# Side-chain edits in a minibinder against ribosome-binding factor A

The starting design is a helical minibinder of 67 residues, directed at ribosome-binding factor A from an unclassified Geminocystis. Every structure and binding outcome described here is computed, and none is measured.

Target sequence: MANSRRVEKVSSLIKREISQMLISEIKDDRVGAGMVSITEVEMSGDLQHAKVFVSIYGTDSAKNETMEGLKACTAFVRKSLGKRISLRHTPEIRFVEDSSLEKGDNLINLINRITPKDNPLTEEE

Starting binder sequence: MSAREVLLLAAEEVEAAIRRGGDLLGKALRTMERIRRIPANVPQAYTLMRLDEALERIVRMIERANQ

The two are predicted to dock like this:
Amino acid sequence: MANSRRVEKVSSLIKREISQMLISEIKDDRVGAGMVSITEVEMSGDLQHAKVFVSIYGTDSAKNETMEGLKACTAFVRKSLGKRISLRHTPEIRFVEDSSLEKGDNLINLINRITPKDNPLTEEE
Amino acid sequence: MSAREVLLLAAEEVEAAIRRGGDLLGKALRTMERIRRIPANVPQAYTLMRLDEALERIVRMIERANQ
Repeated sequence: MANSRRVEKVSSLIKREISQMLISEIKDDRVGAGMVSITEVEMSGDLQHAKVFVSIYGTDSAKNETMEGLKACTAFVRKSLGKRISLRHTPEIRFVEDSSLEKGDNLINLINRITPKDNPLTEEE
Repeated sequence: MSAREVLLLAAEEVEAAIRRGGDLLGKALRTMERIRRIPANVPQAYTLMRLDEALERIVRMIERANQ
């Protein structure tokens, strides 16, 4: 089992390499439907599995299309990653949508609607 | 808890308290505690800061209404 510093270092390396692949190597039109960024890579302690969290800006339809494109490209991404990094075993890759930023923004907007500067505060008083 | 998990839990618990009732004050305060334990260097730091500020406003609104 790799120590926590090595797991963190490998996670950062994978994040950088897959981010570069998104810009330069993945040509699936579905991946271009939304604006994609990698927010986090979670590595298992044995370095065999990597969850790649992605934040996608776009409509729900664009987000779904982007995720389908990423899933279709998983084998290509894993293969390319194996060429780019020097690990004994290339980890299994899984793309997972990170909706936390969107849900956080939606909650902030909801709170702003019930505490707006333009509305009277008497509702809660 | 990670920044991602804090945001997802907040979206579930605080929104439910706003829409369906419950301990909105308690949920807001607990969420603020969770946010303040997250390191400032996470990708979600700006959104967490904005949520903390929004939750503070909701806490002040509730406390003012209880006077």

The binder lays its first and third helices along a helical stretch of the target that runs from Ser99 to Ile114. On the first helix, Leu7, Leu8 and Ala11 cover the near end of this stretch, around target Ser100, Leu101 and Lys103. Val14, Glu15, Ile18 and Arg19 continue along target Leu107, Leu110 and Ile114. On the third helix, Thr47, Leu51, Ala54, Leu55 and Ile58 meet target Leu101, Gly104, Leu107, Ile108 and Ile111, while Met61 reaches Thr115 just beyond.

Polar contacts border this largely hydrophobic surface. Binder Arg4 forms a salt bridge with Glu42 on a target strand, binder Arg50 pairs with target Asp105, and binder Arg57 hydrogen-bonds to target Asn112. Each step makes one edit to the running best, which is initially the starting design.

## Step 1. Ala11 to Ser

Under the Ala11 to Ser variant, interaction with the target is predicted to be strongly disfavoured. Ala11, on the binder's first helix, rests against target Lys103. The serine keeps no stable contact, and the binder adopts a different pose. Serine is only slightly larger than alanine, but its hydroxyl needs a hydrogen-bond partner and it supports a helix less well. Either property could unsettle a closely fitted position. The starting design remains the running best.

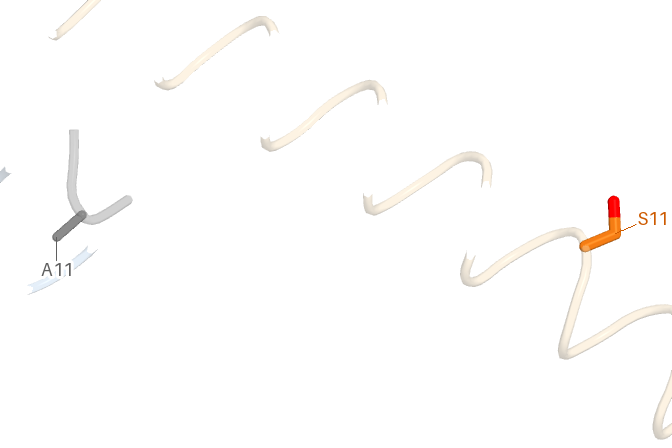
Ala11 to Ser, with the old binder laid onto the new pose and no target residue near enough to draw; close-ups show the old side chain in gray, the new one in orange and target residues in blue. Only one of the repeated predictions is pictured each time, with dashes for its possible hydrogen bonds; the text counts only contacts that most of the models share.

## Step 2. Ala10 to Lys

The modeled complex suggests that Ala10 to Lys, versus the running best, greatly loosens binding. Ala10, also on the first helix, only grazes target Leu107. The lysine finds no lasting partner, and the pose again changes. A long, charged side chain is probably hard to accommodate beside this hydrophobic part of the target, so even a residue with little contact may be constrained in size. The edit is dropped.

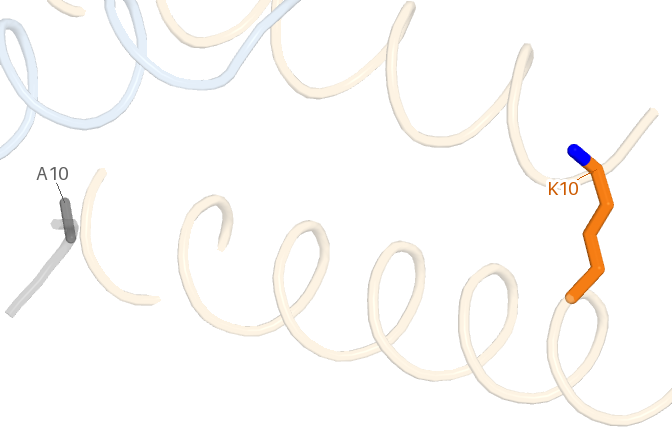
Ala10 to Lys, with the old binder laid onto the new pose and no target residue near enough to draw.

## Step 3. Leu25 to Lys

From what the model says, Leu25 to Lys likely enhances binding. Position 25 lies on the binder's second helix, and neither leucine nor lysine makes a persistent contact with the target, so the interface does not explain the gain. An indirect effect on the binder's fold or surface charge is possible. The edit is carried forward in the new running best.

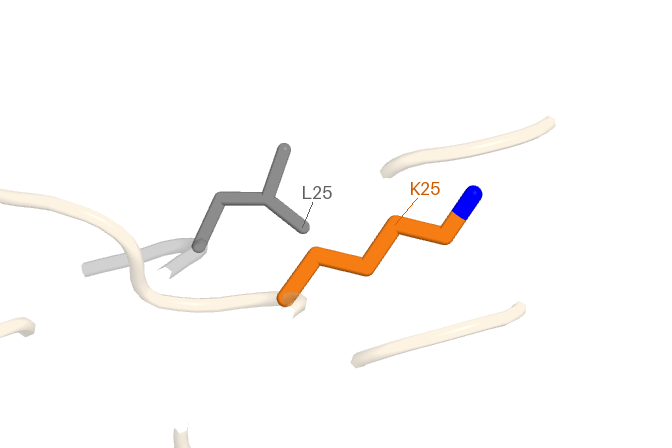
Leu25 to Lys, with no target residue close enough to be shown.

## Step 4. Arg4 to Leu

Consider Arg4 to Leu, which is predicted to worsen binding sharply. In the running best, Arg4 near the start of the first helix forms salt bridges with target Glu40 and Glu42 and lies against Phe53, Asp98 and Ser100. Leucine retains the contacts with Phe53 and Asp98 but gives up the salt bridges and Ser100. Binder Leu7 also loses target Leu101. The acidic surroundings suggest that hydrophobic packing cannot replace the positive charge, and Arg4 stays.

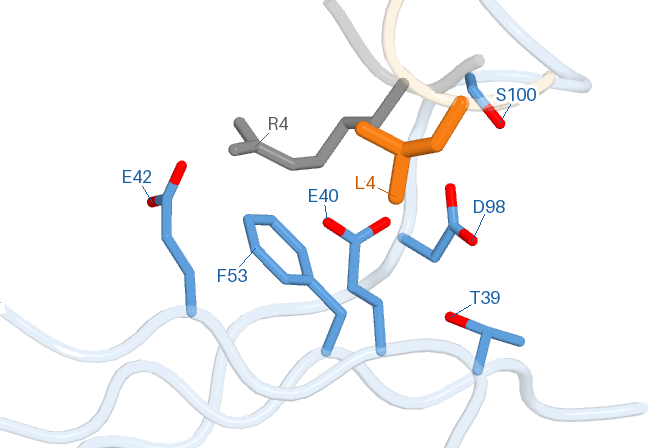
Arg4 to Leu, shown with target Thr39, Glu40, Glu42, Phe53, Asp98 and Ser100.

## Step 5. Leu8 to Phe

With Leu8 changed to Phe, interaction with the target is expected to be disfavoured. Both side chains reach from the first helix to target Ser100 and Lys103, and binder Leu55 picks up a contact with target Ile111 in the variant. No lost contact accounts for the decline. One possibility is that the rigid aromatic ring fits less comfortably against these polar residues. The edit is not kept.

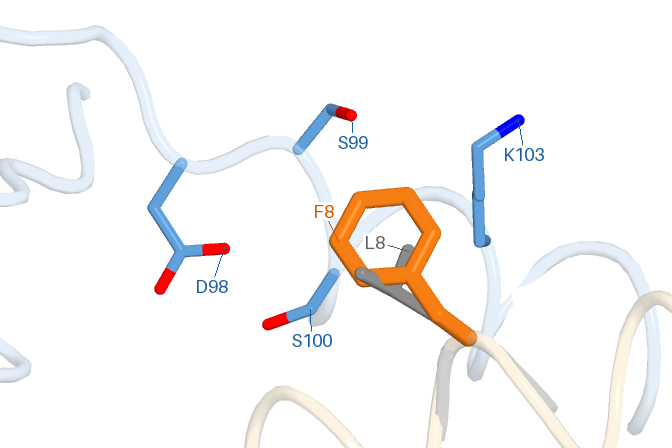
Leu8 to Phe, shown with target Asp98, Ser99, Ser100 and Lys103.

## Step 6. Arg4 to Phe

The modeled complex suggests that Arg4 to Phe binds far more loosely than the running best. The ring lies against target Glu40, Phe53 and Asp98, but the salt bridges to Glu40 and Glu42 and the contact with Ser100 disappear. Leucine and phenylalanine thus both reach Phe53, and both fare poorly. This supports the inference that the site depends on arginine's charge and reach. Arg4 is retained.

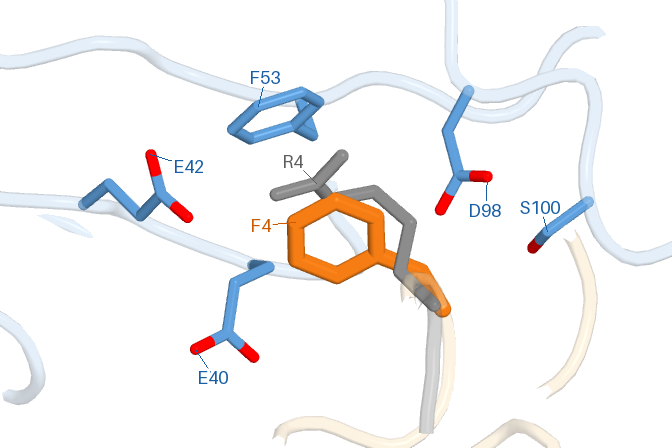
Arg4 to Phe, shown with target Glu40, Glu42, Phe53, Asp98 and Ser100.

## Step 7. Pro43 to Ser

According to the model, Pro43 to Ser likely strengthens binding. Pro43 sits in the loop before the binder's third helix and touches target Thr39. Serine instead forms a hydrogen bond with target Lys15. Further hydrogen bonds to target Glu40 appear, from binder Gln44 and from the backbone of binder Arg4, while binder Leu7 loses its contact with target Leu101.

Replacing proline both supplies a hydroxyl and frees the backbone, which may let the loop and the start of the first helix settle against the target's strand. Ser43 joins Lys25 in the running best.

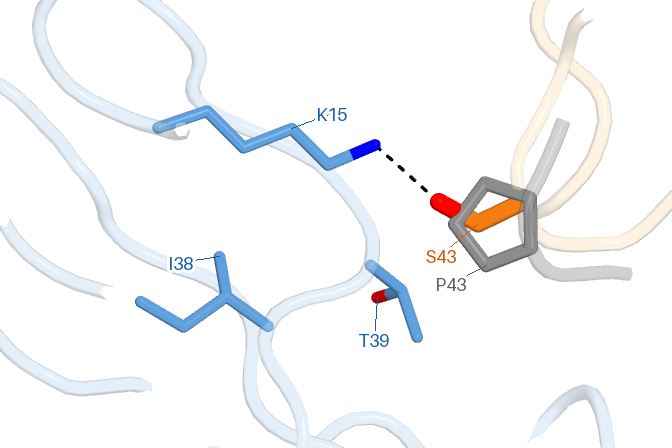
Pro43 to Ser, shown with target Lys15, Ile38 and Thr39.

## Step 8. Ser43 to Asn

Consider Ser43 to Asn, which in the prediction worsens binding. Asparagine hydrogen-bonds to the backbone of target Ile38 in place of Lys15, and the bonds to target Glu40 from binder Gln44 and the Arg4 backbone are lost. Polarity alone is therefore unlikely to explain serine's advantage. Among proline, serine and asparagine, only serine is accompanied by this wider network, perhaps because its short side chain holds the loop at a suitable distance. Ser43 stays.

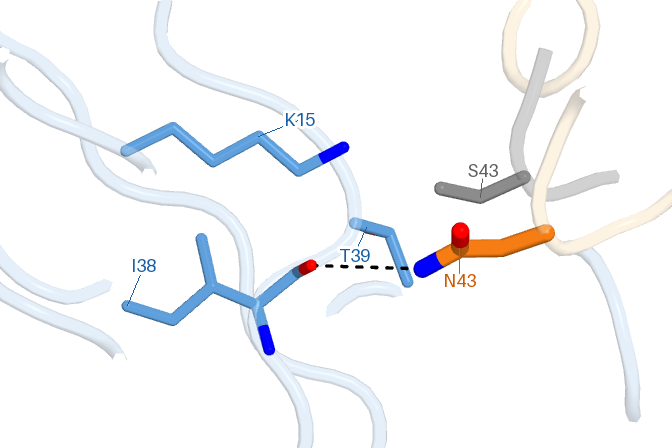
Ser43 to Asn, shown with target Lys15, Ile38 and Thr39.

## Step 9. Leu7 to Ile

Under the Leu7 to Ile variant, the predicted interaction is essentially unaffected. Isoleucine sits against target Ser100 from the first helix, as leucine does. The two residues have the same size and similar hydrophobicity, and the difference in branching appears to matter little here. The running best keeps Leu7.

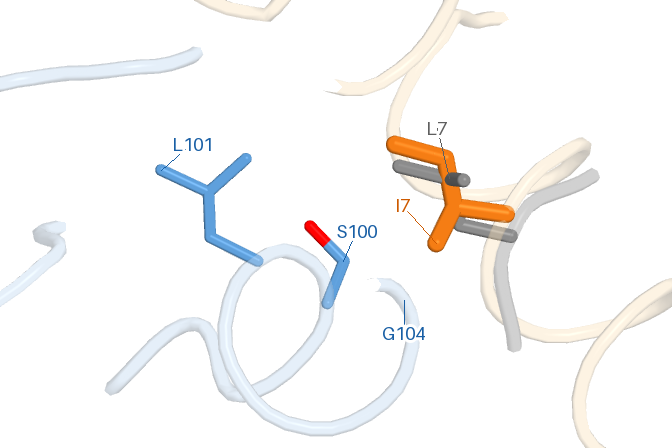
Leu7 to Ile, shown with target Ser100, Leu101 and Gly104.

## Step 10. Ser2 to His

The modeled complex suggests that Ser2 to His leaves binding about where it is in the running best. Ser2, in the short segment before the first helix, hydrogen-bonds to target Glu40. Histidine lies against the same glutamate without that bond. Either the new contact compensates or the bond contributes little, as is plausible at a flexible chain end. The edit is not adopted.

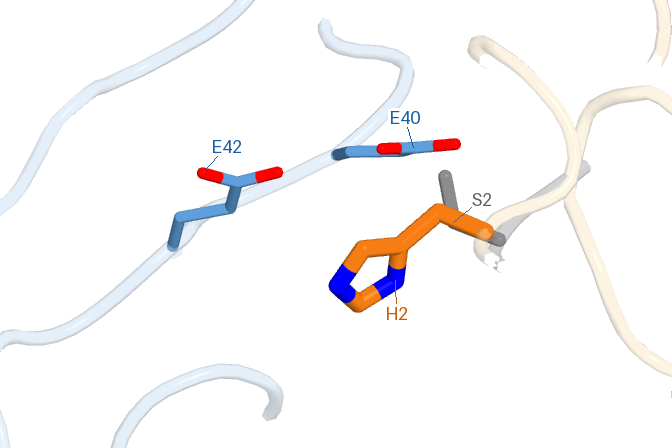
Ser2 to His, shown with target Glu40 and Glu42.

## Step 11. Arg19 to Glu

From what the model says, Arg19 to Glu likely has little effect on binding. Arg19, toward the end of the first helix, touches target Leu110 but also brings its positive charge close to target Arg113. Reversing the charge removes that repulsion, yet the glutamate forms no salt bridge and loses Leu110. The changes may cancel, or both may be minor at the edge of the interface. Arg19 remains.

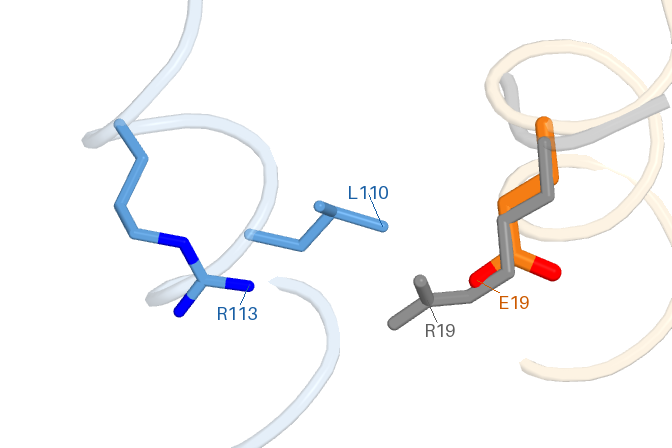
Arg19 to Glu, shown with target Leu110 and Arg113.

## Step 12. Val14 to Ile

Consider Val14 to Ile, which is expected to leave binding much as it is. Both residues pack from the first helix against target Leu107. Isoleucine preserves the branched, hydrophobic character of valine and adds a carbon, but it reaches no new partner. The site seems to have room for the extra bulk without rewarding it, and Val14 is kept.

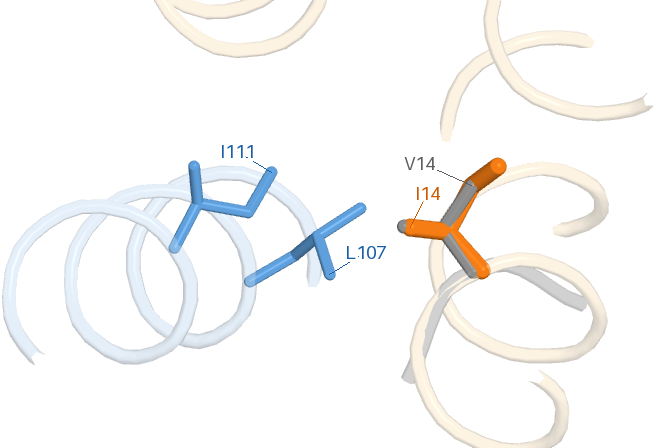
Val14 to Ile, shown with target Leu107 and Ile111.

## Step 13. Met61 to Tyr

With Met61 changed to Tyr, the computed interaction is about the same. Tyrosine, late in the third helix, preserves methionine's contact with target Thr115. Binder Leu55 gains target Ile111 and binder Ile58 gains Thr115, but binder Arg57 now lies near the like-charged target Lys117. The added packing may be offset by this repulsion, or it may simply contribute little. The running best is unchanged.

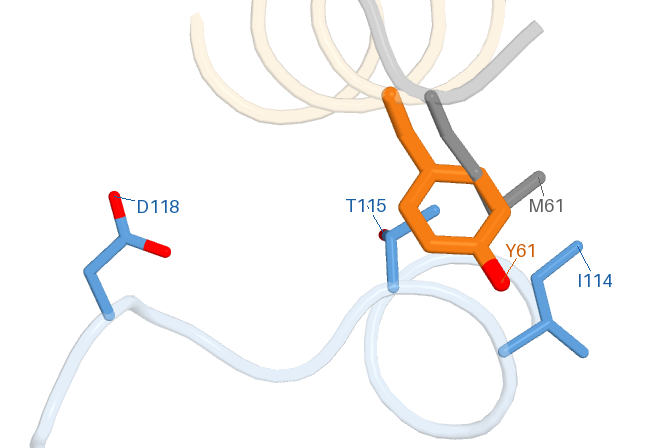
Met61 to Tyr, shown with target Ile114, Thr115 and Asp118.

## Step 14. Arg57 to Lys

The modeled complex suggests that Arg57 to Lys does not appreciably change binding. Arg57, on the third helix, hydrogen-bonds to target Asn112. Lysine keeps the positive charge but loses that bond and rests against target Thr115. The bond appears dispensable, at least when another contact takes its place. The edit is not carried forward.

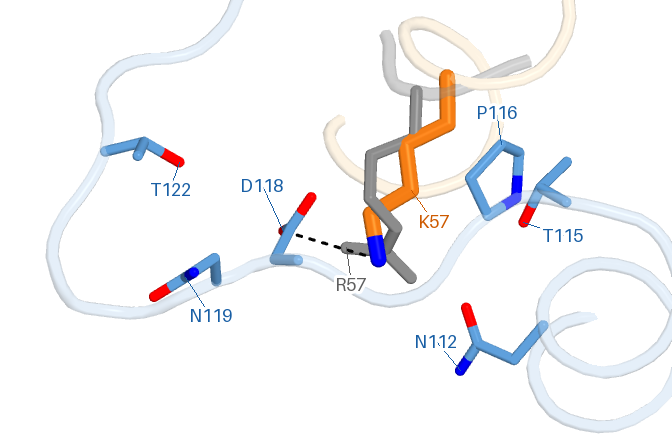
Arg57 to Lys, shown with nearby target residues including Asn112, Thr115 and Asp118.

## Step 15. Arg57 to Asn

By the model's account, Arg57 to Asn likely makes little difference to binding. Asparagine also exchanges the bond to target Asn112 for contact with Thr115, and binder Met61 gains target Pro116. Because this side chain is short and neutral, the result suggests that position 57 requires neither length nor charge. The contrast with Arg4 shows how much the value of an arginine can depend on its partners. Arg57 stays.

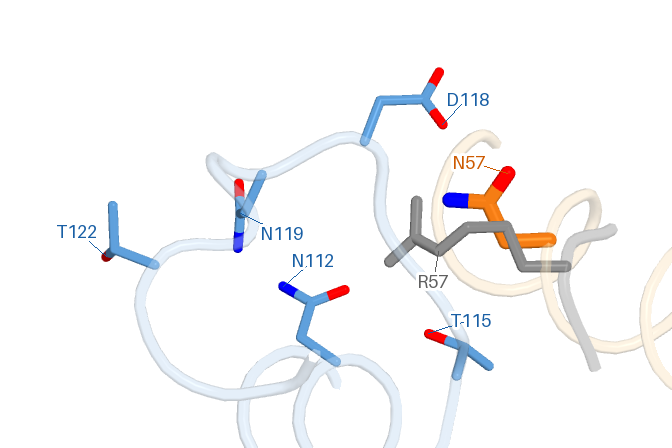
Arg57 to Asn, shown with nearby target residues including Asn112, Thr115 and Asp118.

## Step 16. Ala11 to Pro

Consider Ala11 to Pro, which is predicted to weaken binding severely. The contact with target Lys103 vanishes and the pose shifts. Binder Ser2 and the Arg4 backbone lose their hydrogen bonds to target Glu40, and binder Glu5 moves away from the like-charged target Glu42, a relief that does not rescue the design.

Proline lacks the amide hydrogen needed within a helix and probably distorts this one. Together with the serine result, this suggests that position 11 needs a small, nonpolar residue that favors a helix. Ala11 is retained.

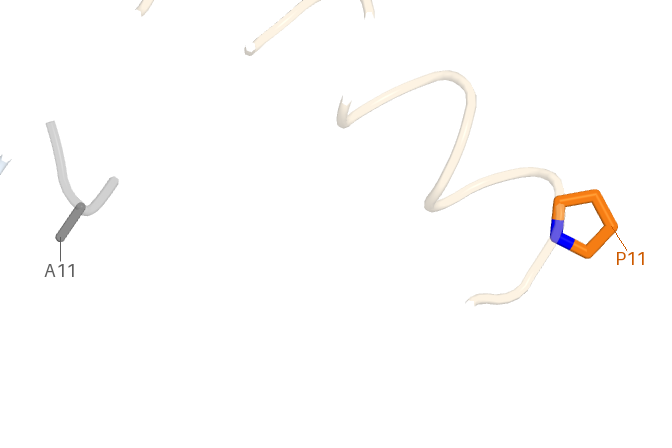
Ala11 to Pro, with the old binder laid onto the new pose and no target residue near enough to draw.

## Step 17. Leu7 to Gly

Under the Leu7 to Gly variant, interaction with the target is predicted to be disfavoured. Glycine makes only marginal contact with target Ser100, and binder Arg4 loses its own contact with that residue. Since isoleucine is tolerated, the position probably needs some hydrophobic bulk more than an exact shape. Glycine's flexibility may also destabilize the first helix. The edit is dropped.

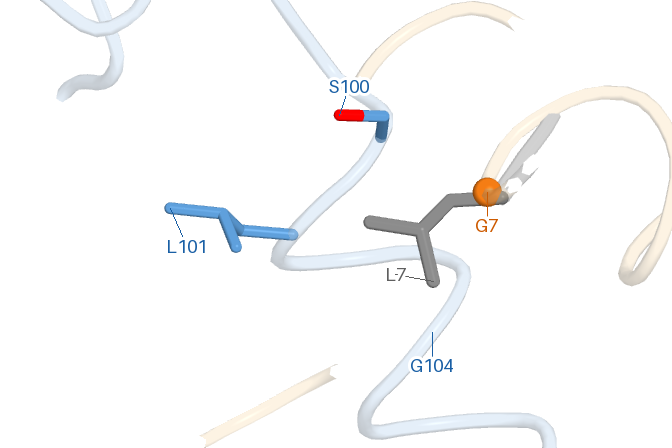
Leu7 to Gly, shown with target Ser100, Leu101 and Gly104.

## Step 18. Leu8 to Ser

The modeled complex suggests that Leu8 to Ser binds about as well as the running best. Serine loses target Lys103 and only brushes Ser100. Binder Arg4 also loses Ser100, while binder Leu7 regains target Leu101. Leucine's packing at position 8 thus appears dispensable, which fits the idea that phenylalanine suffers from its bulk or shape. The running best keeps Leu8.

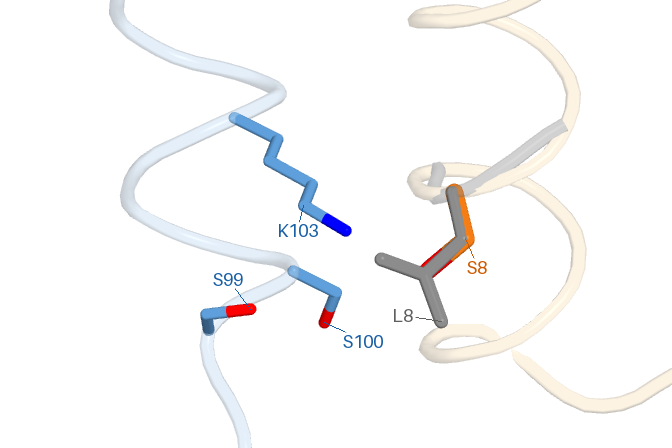
Leu8 to Ser, shown with target Ser99, Ser100 and Lys103.

## The resulting design

The best design overall carries Leu25 to Lys and Pro43 to Ser. It is predicted to bind better than the starting design, and its interface is modeled with confidence.

Final binder sequence: MSAREVLLLAAEEVEAAIRRGGDLKGKALRTMERIRRIPANVSQAYTLMRLDEALERIVRMIERANQ

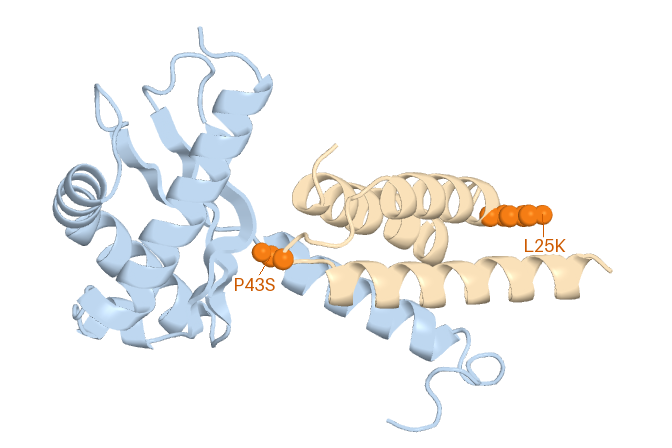
The whole final complex, with the target in pale blue, the binder in pale orange and the side chains that differ from the start as orange spheres.

## What the target asks of a binder

The predictions favor a binder that covers the target's hydrophobic helix and also anchors to the neighboring acidic strand. Binder Val14, Ile18, Leu51, Ala54 and Ile58 supply nonpolar cover for target Leu107, Ile108, Leu110, Ile111 and Ile114, and Arg50 pairs with target Asp105. Of these binder residues only Val14 is varied, so the roles of the others rest on modeled contacts alone.

At the strand, the predictions favor arginine at binder position 4, facing target Glu40 and Glu42. They favor serine at position 43, where it bonds to target Lys15 and accompanies further hydrogen bonds to Glu40. Along the first helix, they prefer alanine at positions 10 and 11 and leucine or isoleucine at position 7. Lysine is preferred to leucine at position 25, for reasons the contacts do not reveal.

The same predictions argue against leucine or phenylalanine at position 4, glycine at 7, phenylalanine at 8, lysine at 10, serine or proline at 11, and proline or asparagine at 43. Positions 2, 14, 19, 57 and 61 accept the substitutions tried, as position 8 accepts serine, but none of these brings a clear predicted gain.